Engineer: Which part of the target does the binder cover?

Analyst: A mostly helical face of YhcF, a GntR-family DNA-binding transcriptional regulator from Dysgonomonas; the chain used may be a single domain. The surface is strongly charged, with acids and bases side by side and a few less polar patches between them. The binder is a nanobody.

Engineer: Here are the two starting sequences, numbered straight along each chain rather than by an antibody scheme.
Target: MEFHKNKPIYLQIVDVISQKIVTKEWREETKIPTVKELAKELEVNHNTLMRSLELLQSEDVLMSKRGVGLFLTKDSYKNALDLMRRSFYENQVPEFFSTMNSLKITLGELIDLYKTNKRVSETSLI
Starting nanobody: QVQLVESGGGLVQAEGSLRLSCLVSGDVPSYATMGWYRQAPGKQREFVARIYAFGDTDYADSVRGRFTISKDNSKKTLYLQMGSLQPEDTAVYYCRLLSSGSYWGQGTQVTVSS

Predicted starting complex, target first:
Amino acid sequence: MEFHKNKPIYLQIVDVISQKIVTKEWREETKIPTVKELAKELEVNHNTLMRSLELLQSEDVLMSKRGVGLFLTKDSYKNALDLMRRSFYENQVPEFFSTMNSLKITLGELIDLYKTNKRVSETSLI
Amino acid sequence: QVQLVESGGGLVQAEGSLRLSCLVSGDVPSYATMGWYRQAPGKQREFVARIYAFGDTDYADSVRGRFTISKDNSKKTLYLQMGSLQPEDTAVYYCRLLSSGSYWGQGTQVTVSS
Repeated sequence: MEFHKNKPIYLQIVDVISQKIVTKEWREETKIPTVKELAKELEVNHNTLMRSLELLQSEDVLMSKRGVGLFLTKDSYKNALDLMRRSFYENQVPEFFSTMNSLKITLGELIDLYKTNKRVSETSLI
Repeated sequence: QVQLVESGGGLVQAEGSLRLSCLVSGDVPSYATMGWYRQAPGKQREFVARIYAFGDTDYADSVRGRFTISKDNSKKTLYLQMGSLQPEDTAVYYCRLLSSGSYWGQGTQVTVSS
């Protein structure tokens, strides 16, 4: 997987794992792949992955079961979604509003674009 | 820097009620998930209740229907209303705030006598 320069790699790994949870690729209370398997799959350093998994445990997204491995908690979907929402509102929304102000984009204009985009295919840039 | 101070603990008889408060001070984030955890003597700290940044709540199965978590943003206070208390609810109760880190209070003792 490819990583951006503007964000620590361990936080980008958190985003990837959180995305697997909120899309139901990984389901609550199931075991996740081993650290070795995940590091190979994501092509990341073991220590960087461990840091990401520790954060997810502190967020009650993952739990350790002794002698078995890491599991998604009962509340992993809600907790991962909450983590992603908090990050979005804290980091991305202020930057987006700053850009809107710089470009003189009004809220009404943005609302109109949002409504139109739900019914029209996105313009392909590929 | 965030500080959490719990209060409202004490001794209560079985089937009684108690309300815990957690005052949040310092640089409190605009979007914070908060919760209550407890630790009985000789046991691991366990989840009790959580209120998400955007209003949803969750409870441990052992307290669902008996406990209610709420917050008052204007007072920067998290609450835990505990009803139908039983001796097994005896523990130190901790307030927690989730942000770009995890913050814990010092705890308040709840003792439920039979």

Analyst: The target's helices offer E59, K78, N79, L81, D82, R85, R86, Y89 and E90, and its loops offer D60, K74 and D75. Every structure and outcome we discuss comes from a computer model; none is a laboratory measurement.

Engineer: The first edit is T57I/R96Y. In CDR2, T57 only grazes the target's K78. In CDR3, the R96 side chain hydrogen-bonds to the backbone of the target's S58 and forms a salt bridge with D60. What happens?

Analyst: Predicted affinity is far lower, so the starting design remains the baseline. The model settles on no reliable pose, leaving no new contacts to read. Tyrosine cannot replace arginine's charge opposite D60, which may matter, but the two edits are not separated.

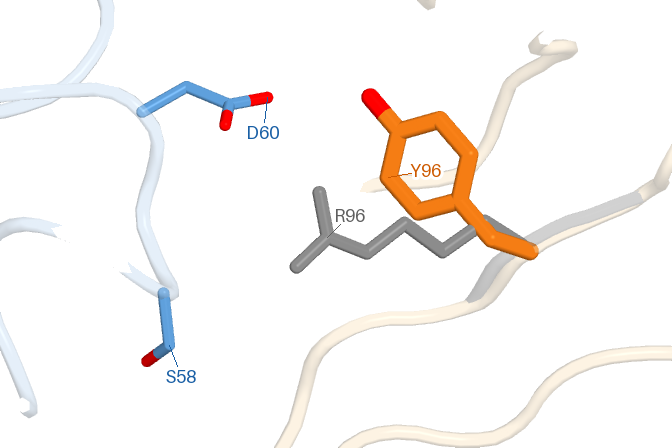
R96Y near the target's S58 and D60, laid onto the earlier pose, with the old side chain gray, the new one orange and the target residues blue. Here and below, any dashes link polar atoms that lie close in one sampled model; the text goes by what most predictions agree on, which may be fewer bonds.

Engineer: Next is R50F/Y52R, both in CDR2. R50 pairs with the target's D60 and D75 and hydrogen-bonds to N79. Y52 lies against K78 and D82 and also hydrogen-bonds to N79.

Analyst: This is a far poorer predicted binder, and the baseline stays. Again there is no dependable pose. A likely problem is charge: phenylalanine gives up the pairing with two acids, while the new arginine would sit near K78. The pair cannot say which edit costs more.

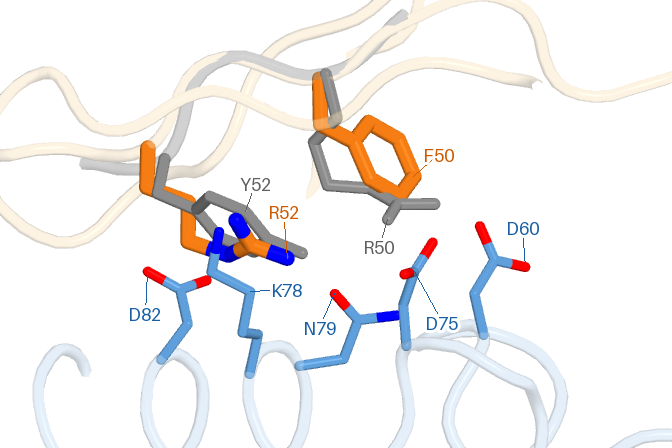
R50F and Y52R, laid onto the earlier pose, with the target's D60, D75, K78, N79 and D82.

Engineer: Then F54W alone, also in CDR2. F54 rests against the target's R85 and Y89.

Analyst: It is predicted to bind more tightly, and F54W becomes the baseline. W54 now lies against K78, L81, D82 and R85, and the binder's D56 reaches K78. The contacts of Y37 and R96 with D60, and of R96 with S58, disappear. The larger aromatic surface probably compensates by covering more of the helix.

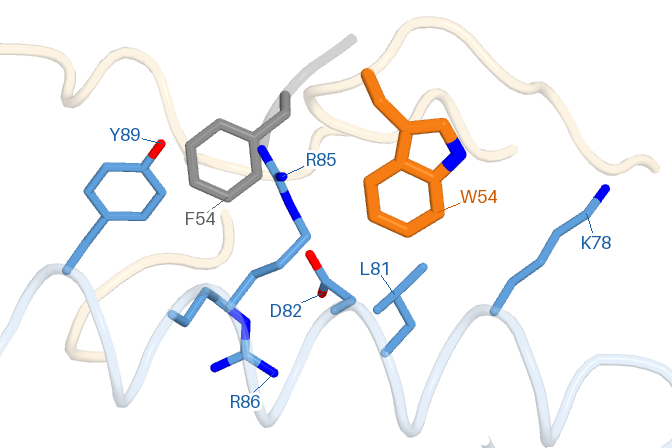
F54W beside the target's K78, L81, D82, R85, R86 and Y89.

Engineer: On that baseline, the round tests Y31F/S100L. Y31, in CDR1, touches the target's R86, Y89 and E90 and hydrogen-bonds to E90. S100, in CDR3, also sits against E90 and bonds to it through its backbone.

Analyst: The modelled interaction gets much weaker, so the baseline is unchanged. No trustworthy pose emerges. Phenylalanine lacks the hydroxyl that tyrosine offers E90, and leucine is greasy beside that acid; either could contribute.

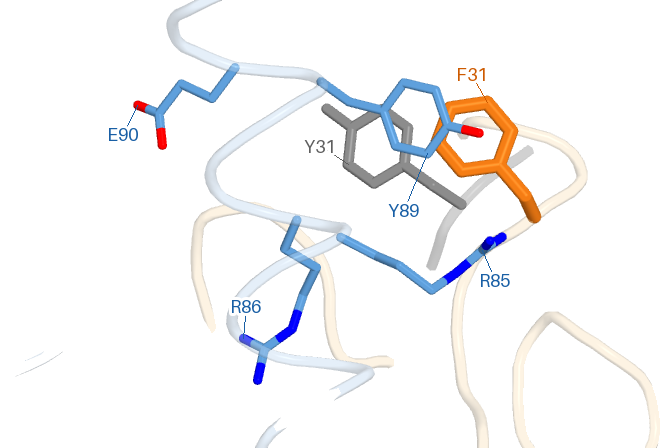
Y31F near the target's R85, R86, Y89 and E90.

Engineer: Y31F returns in the next edit, Y31F/R50E. Y31 has the contacts just described, and R50 still pairs with the target's D60 and D75 and hydrogen-bonds to N79.

Analyst: Predicted affinity drops sharply, and the baseline holds. The pose is unreliable here too. Glutamate at 50 would probably be repelled by D60 and D75. Y31F has now appeared in two failing pairs, but never alone, so its own cost is unknown.

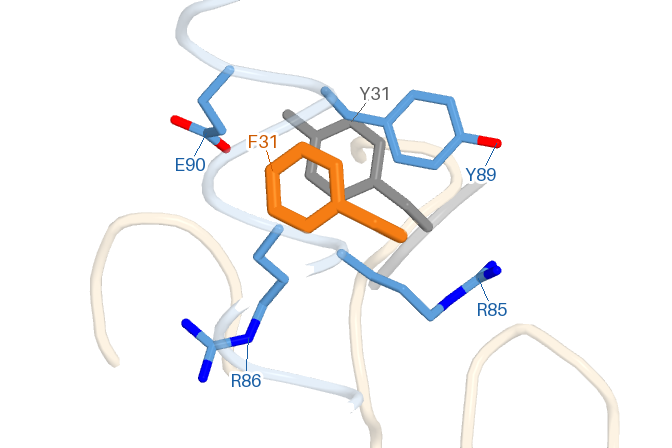
Y31F, laid onto the earlier pose, with the target's R85, R86, Y89 and E90.

Engineer: Now S30I/L98R. S30, in CDR1, has no lasting contact with the target. L98, in CDR3, sits against the target's R86.

Analyst: This is a far better predicted binder and the new baseline. I30 lies against Y89. R98 forms salt bridges with E59 and D82 and hydrogen bonds with N79 and the backbone of E59, despite sitting near the like-charged R86. The contacts of Y37 and R96 with D60, and of R96 with S58, return. A positive charge beside two acids is a plausible source of the gain, though I30 may share in it.

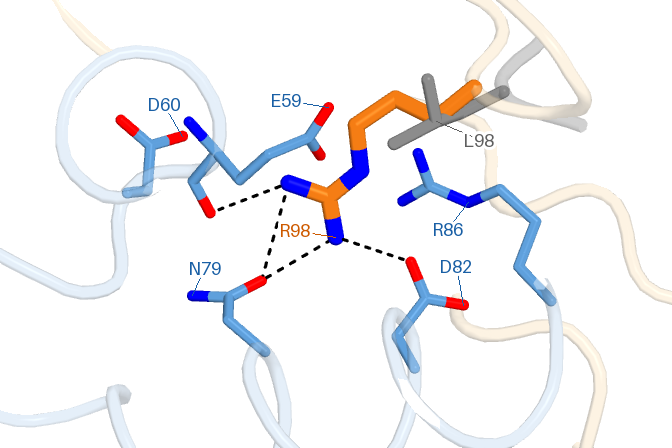
L98R with the target's E59, D60, N79, D82 and R86.

Engineer: S99A is a single CDR3 edit. S99 hydrogen-bonds to the target's R86 through its backbone.

Analyst: Predicted affinity is about the same, and the baseline stays. A99 keeps that bond. Since the backbone makes it, the serine hydroxyl is probably dispensable.

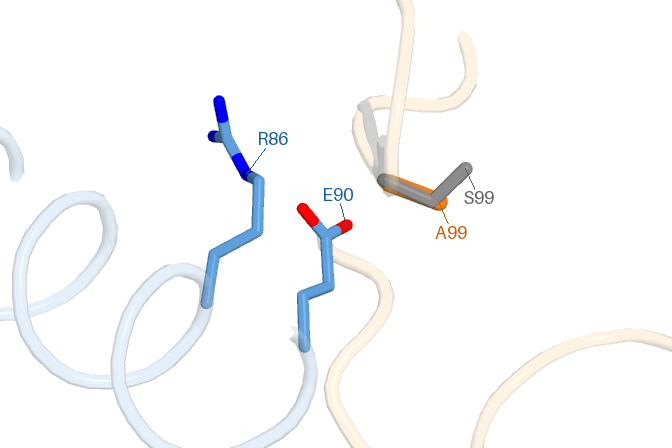
S99A near the target's R86 and E90.

Engineer: What about R98D/S100G? R98 holds the target's E59, D82 and N79, as described, and S100 bonds to E90 through its backbone.

Analyst: It is predicted to bind far more weakly, so the baseline is kept. D98 touches only R86, while G100 retains the backbone bond to E90. Y37 and R96 lose their contacts with D60, and R96 also loses S58. An acid at 98 likely suits E59 and D82 badly, although the glycine is not cleared of blame.

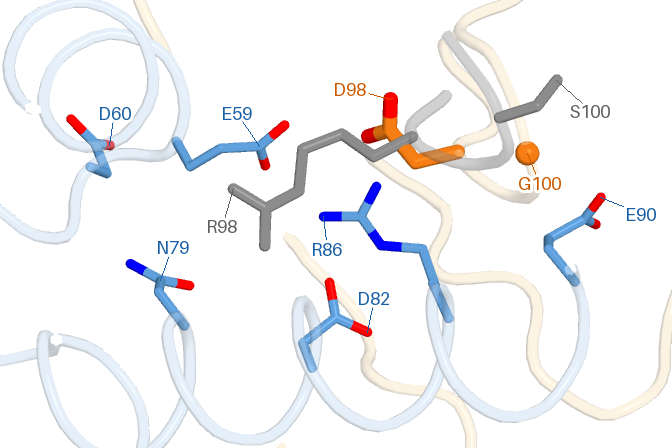
R98D and S100G with the target's E59, D60, N79, D82, R86 and E90.

Engineer: D58E lengthens an acid in CDR2. D58 forms a salt bridge with the target's K78 but also sits against the like-charged D75.

Analyst: The edit makes a poorer predicted binder; the baseline does not move. E58 keeps the salt bridge, touches K78 more broadly and remains close to D75. Elsewhere, R98 gains contact with R86, and S100 swaps its backbone bond to E90 for looser contact. These mixed changes do not clearly explain the drop.

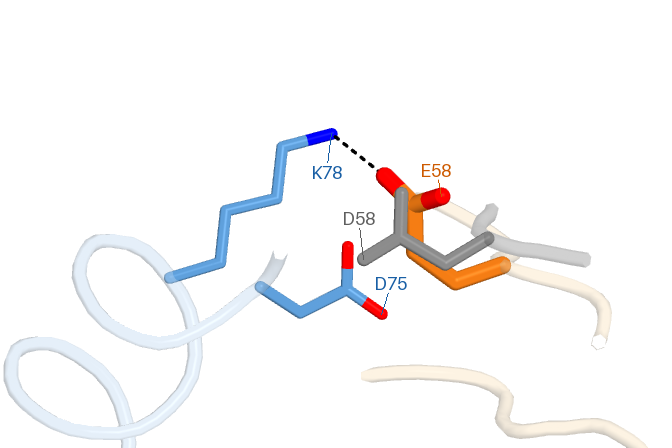
D58E between the target's D75 and K78.

Engineer: I30V/Y52V trims two side chains. I30 lies against the target's Y89. Y52 touches K78, N79 and D82 and hydrogen-bonds to N79.

Analyst: Predicted affinity is far lower, and the baseline survives. The model gives no firm pose. Valine at 52 is small and has no hydroxyl for N79, which probably hurts more than the mild change at 30, but that split is untested.

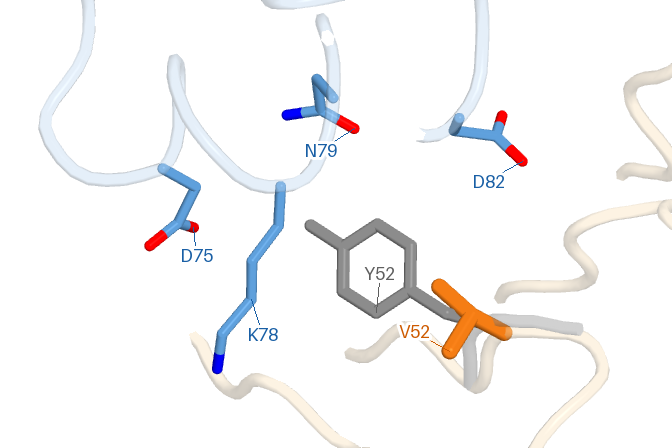
Y52V, laid onto the earlier pose, with the target's D75, K78, N79 and D82.

Engineer: Y52F/A53P keeps an aromatic ring at 52, whose contacts are as before. Its neighbour A53 makes only slight contact with the target's R85.

Analyst: The modelled interaction is again much weaker, and the baseline stands. F52 still lies against K78 and D82 but loses N79, while P53 lightly meets D82 and R85. The contacts of Y37 and R96 with D60, and of R96 with S58, also go. The missing hydroxyl is one likely cause; proline's share is unresolved.

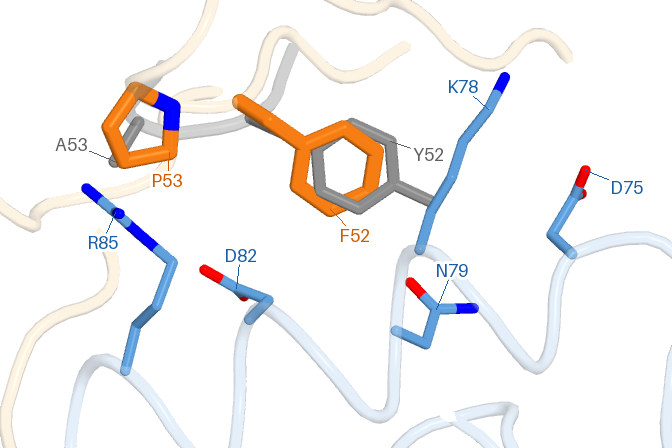
Y52F and A53P near the target's D75, K78, N79, D82 and R85.

Engineer: R98K preserves the charge in CDR3. R98 has its salt bridges with the target's E59 and D82, plus hydrogen bonds to N79 and the backbone of E59.

Analyst: It is predicted to bind more weakly, so R98 stays in the baseline. K98 retains both salt bridges and leans on R86, but loses both hydrogen bonds. Y37 and R96 lose their contacts too. Lysine has fewer hydrogen-bonding groups than arginine, so charge alone seems insufficient here.

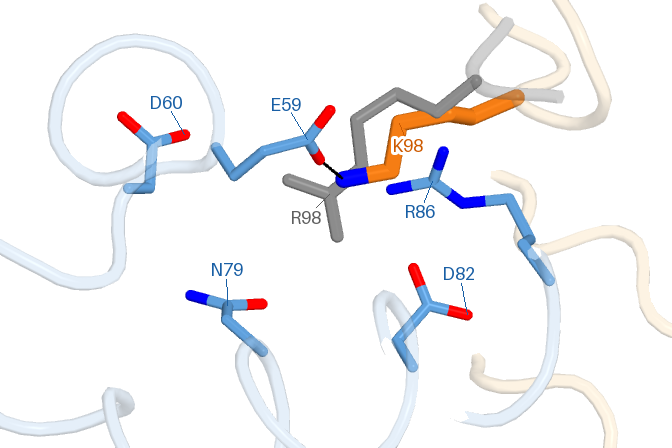
R98K with the target's E59, D60, N79, D82 and R86.

Engineer: The next round pairs two CDR2 edits, W54M/Y59E. W54 covers the target's K78, L81, D82 and R85; Y59 just reaches K74.

Analyst: This is a much poorer predicted binder, and the baseline remains. M54 touches only Y89, and E59 has no stable contact. I30 loses Y89, and Y31 loses its contact with R86 and its hydrogen bond to E90. Methionine probably cannot replace the broad aromatic surface, though Y59E may add to the loss.

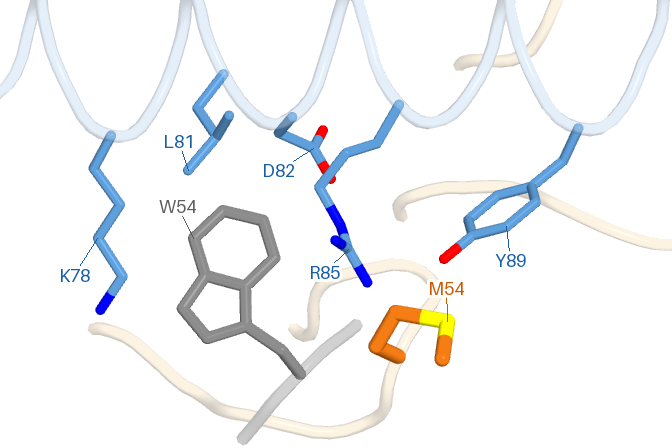
W54M near the target's K78, L81, D82, R85 and Y89.

Engineer: R50K/R96E changes two arginines. In this baseline R50 pairs with the target's D60, as does R96, which also hydrogen-bonds to the backbone of S58.

Analyst: Predicted affinity is lower, and both arginines are retained. K50 hydrogen-bonds to N79 but loses D60, and E96 finds no stable partner. Y37 loses D60, Y52 loses its contact with N79, and R98 loses the backbone of E59. Glutamate at 96 would likely repel D60; the share due to lysine is unclear.

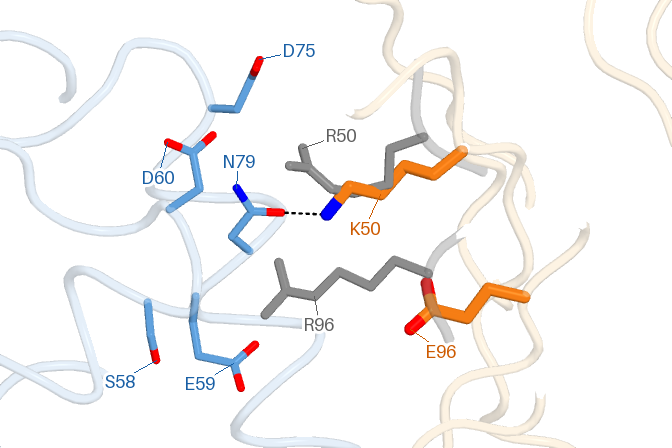
R50K and R96E with the target's S58, E59, D60, D75 and N79.

Engineer: D58S/Y59D returns to the edge of CDR2. D58 pairs with the target's K78 while crowding D75, and Y59 makes slight contact with K74.

Analyst: This edit is a better predicted binder and becomes the baseline. S58 lightly meets D75, while the backbones of D59 and T57 hydrogen-bond to K74 and K78. R98 gains contact with R86. In exchange, Y37 and R50 lose D60, and R96 loses the backbone of S58. Removing the negative charge near D75 may help, but Y59D could matter as much.

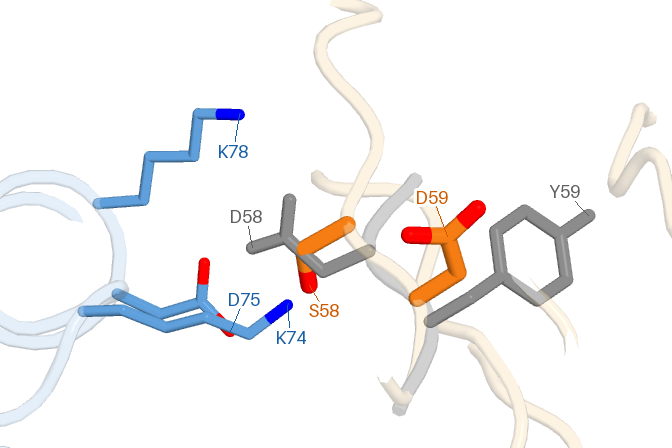
D58S and Y59D near the target's K74, D75 and K78.

Engineer: T33G/S99A comes next. T33, in CDR1, hydrogen-bonds to the target's D82; S99 now only brushes R86 and E90.

Analyst: There is no real change in predicted affinity, and the baseline is kept. G33 loses its contact, A99 behaves like S99, and R50 regains its salt bridge with D60. That regained pairing may offset the lost hydrogen bond.

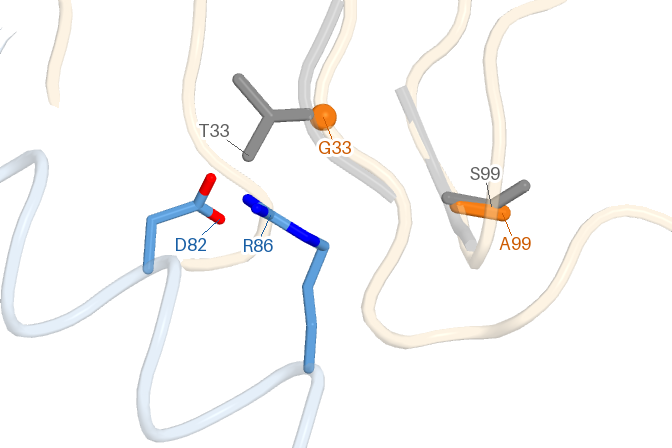
T33G and S99A near the target's D82 and R86.

Engineer: And Y52M/S58G? Y52 touches the target's K78 and D82 and hydrogen-bonds to N79. S58 makes light contact with D75.

Analyst: It is predicted to bind far more weakly; the baseline holds. M52 still covers K78 and D82 but loses N79, and G58 stays lightly against D75. R50 regains D60 and R64 touches K74, yet neither rescues the design. Methionine has no hydroxyl to offer N79, a likely weakness, with S58G a possible contributor.

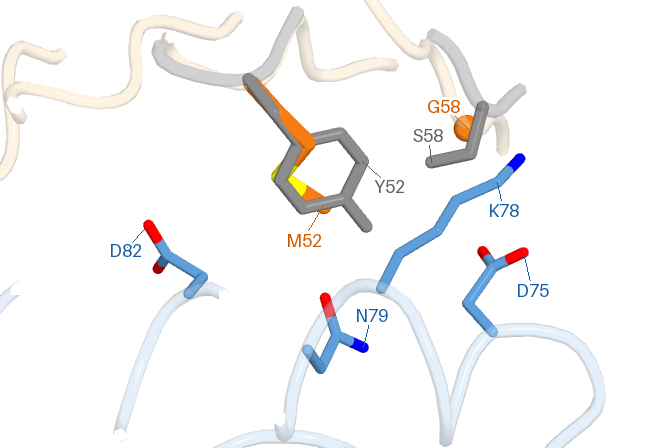
Y52M and S58G with the target's D75, K78, N79 and D82.

Engineer: W54F/R98S revisits two positions. W54 covers the target's K78, L81, D82 and R85; R98 pairs with E59 and touches R86.

Analyst: The result is a poorer predicted binder, so the baseline stays. F54 reaches the same four residues, while S98 only skims R86. Losing the charge opposite E59 is the likelier cause, though the smaller ring may contribute.

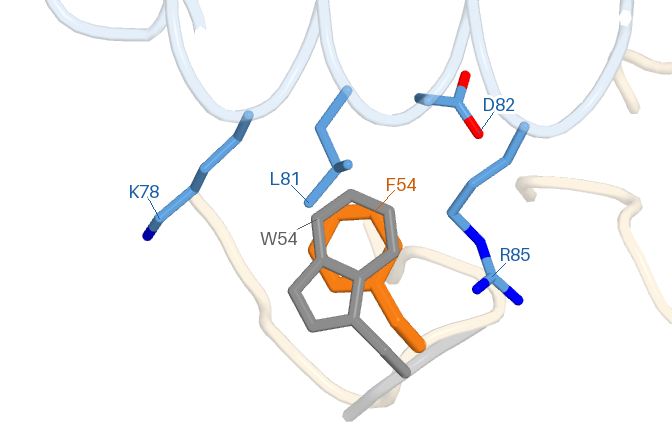
W54F near the target's K78, L81, D82 and R85.

Engineer: Which design comes out best overall?

Analyst: The one from the D58S/Y59D round, which also carries S30I, F54W and L98R. Its predicted affinity is far higher than the starting design's, and its modelled interface is confident.
Best design: QVQLVESGGGLVQAEGSLRLSCLVSGDVPIYATMGWYRQAPGKQREFVARIYAWGDTSDADSVRGRFTISKDNSKKTLYLQMGSLQPEDTAVYYCRLRSSGSYWGQGTQVTVSS

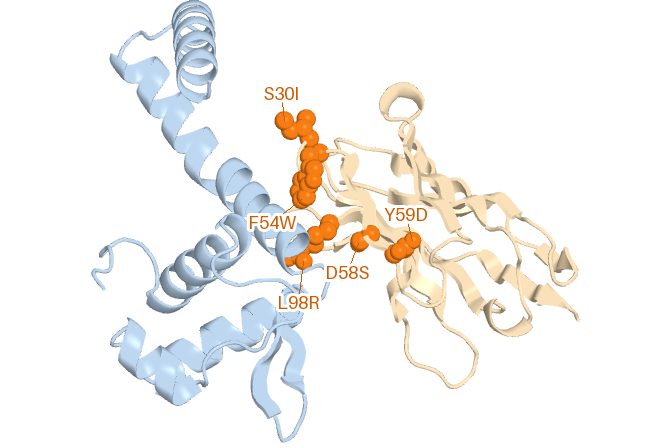
The whole final complex, with the target pale blue, the binder pale orange, and the side chains that differ from the start shown as orange spheres.

Engineer: So what does this target want from a binder?

Analyst: The predictions favor a broad aromatic at 54, where tryptophan covers K78, L81, D82 and R85; its gain over phenylalanine is isolated. They favor arginine at 98, near E59: lysine alone is worse, and aspartate and serine fail in pairs. Tyrosine at 52 looks important, since valine, phenylalanine and methionine all fare far worse, though always with a second edit. Tyrosine at 31 and arginine at 50 also look worth keeping, on similarly paired evidence.

At the CDR2 edge, serine at 58 with aspartate at 59 is favored as a pair, while lengthening the acid at 58 is not. Isoleucine at 30 gives Y89 a greasy partner, but its own value is untested. Position 99 tolerates alanine. Above all, avoid placing acids opposite E59, D60 and D75, and avoid giving up the tyrosine hydroxyl that meets N79.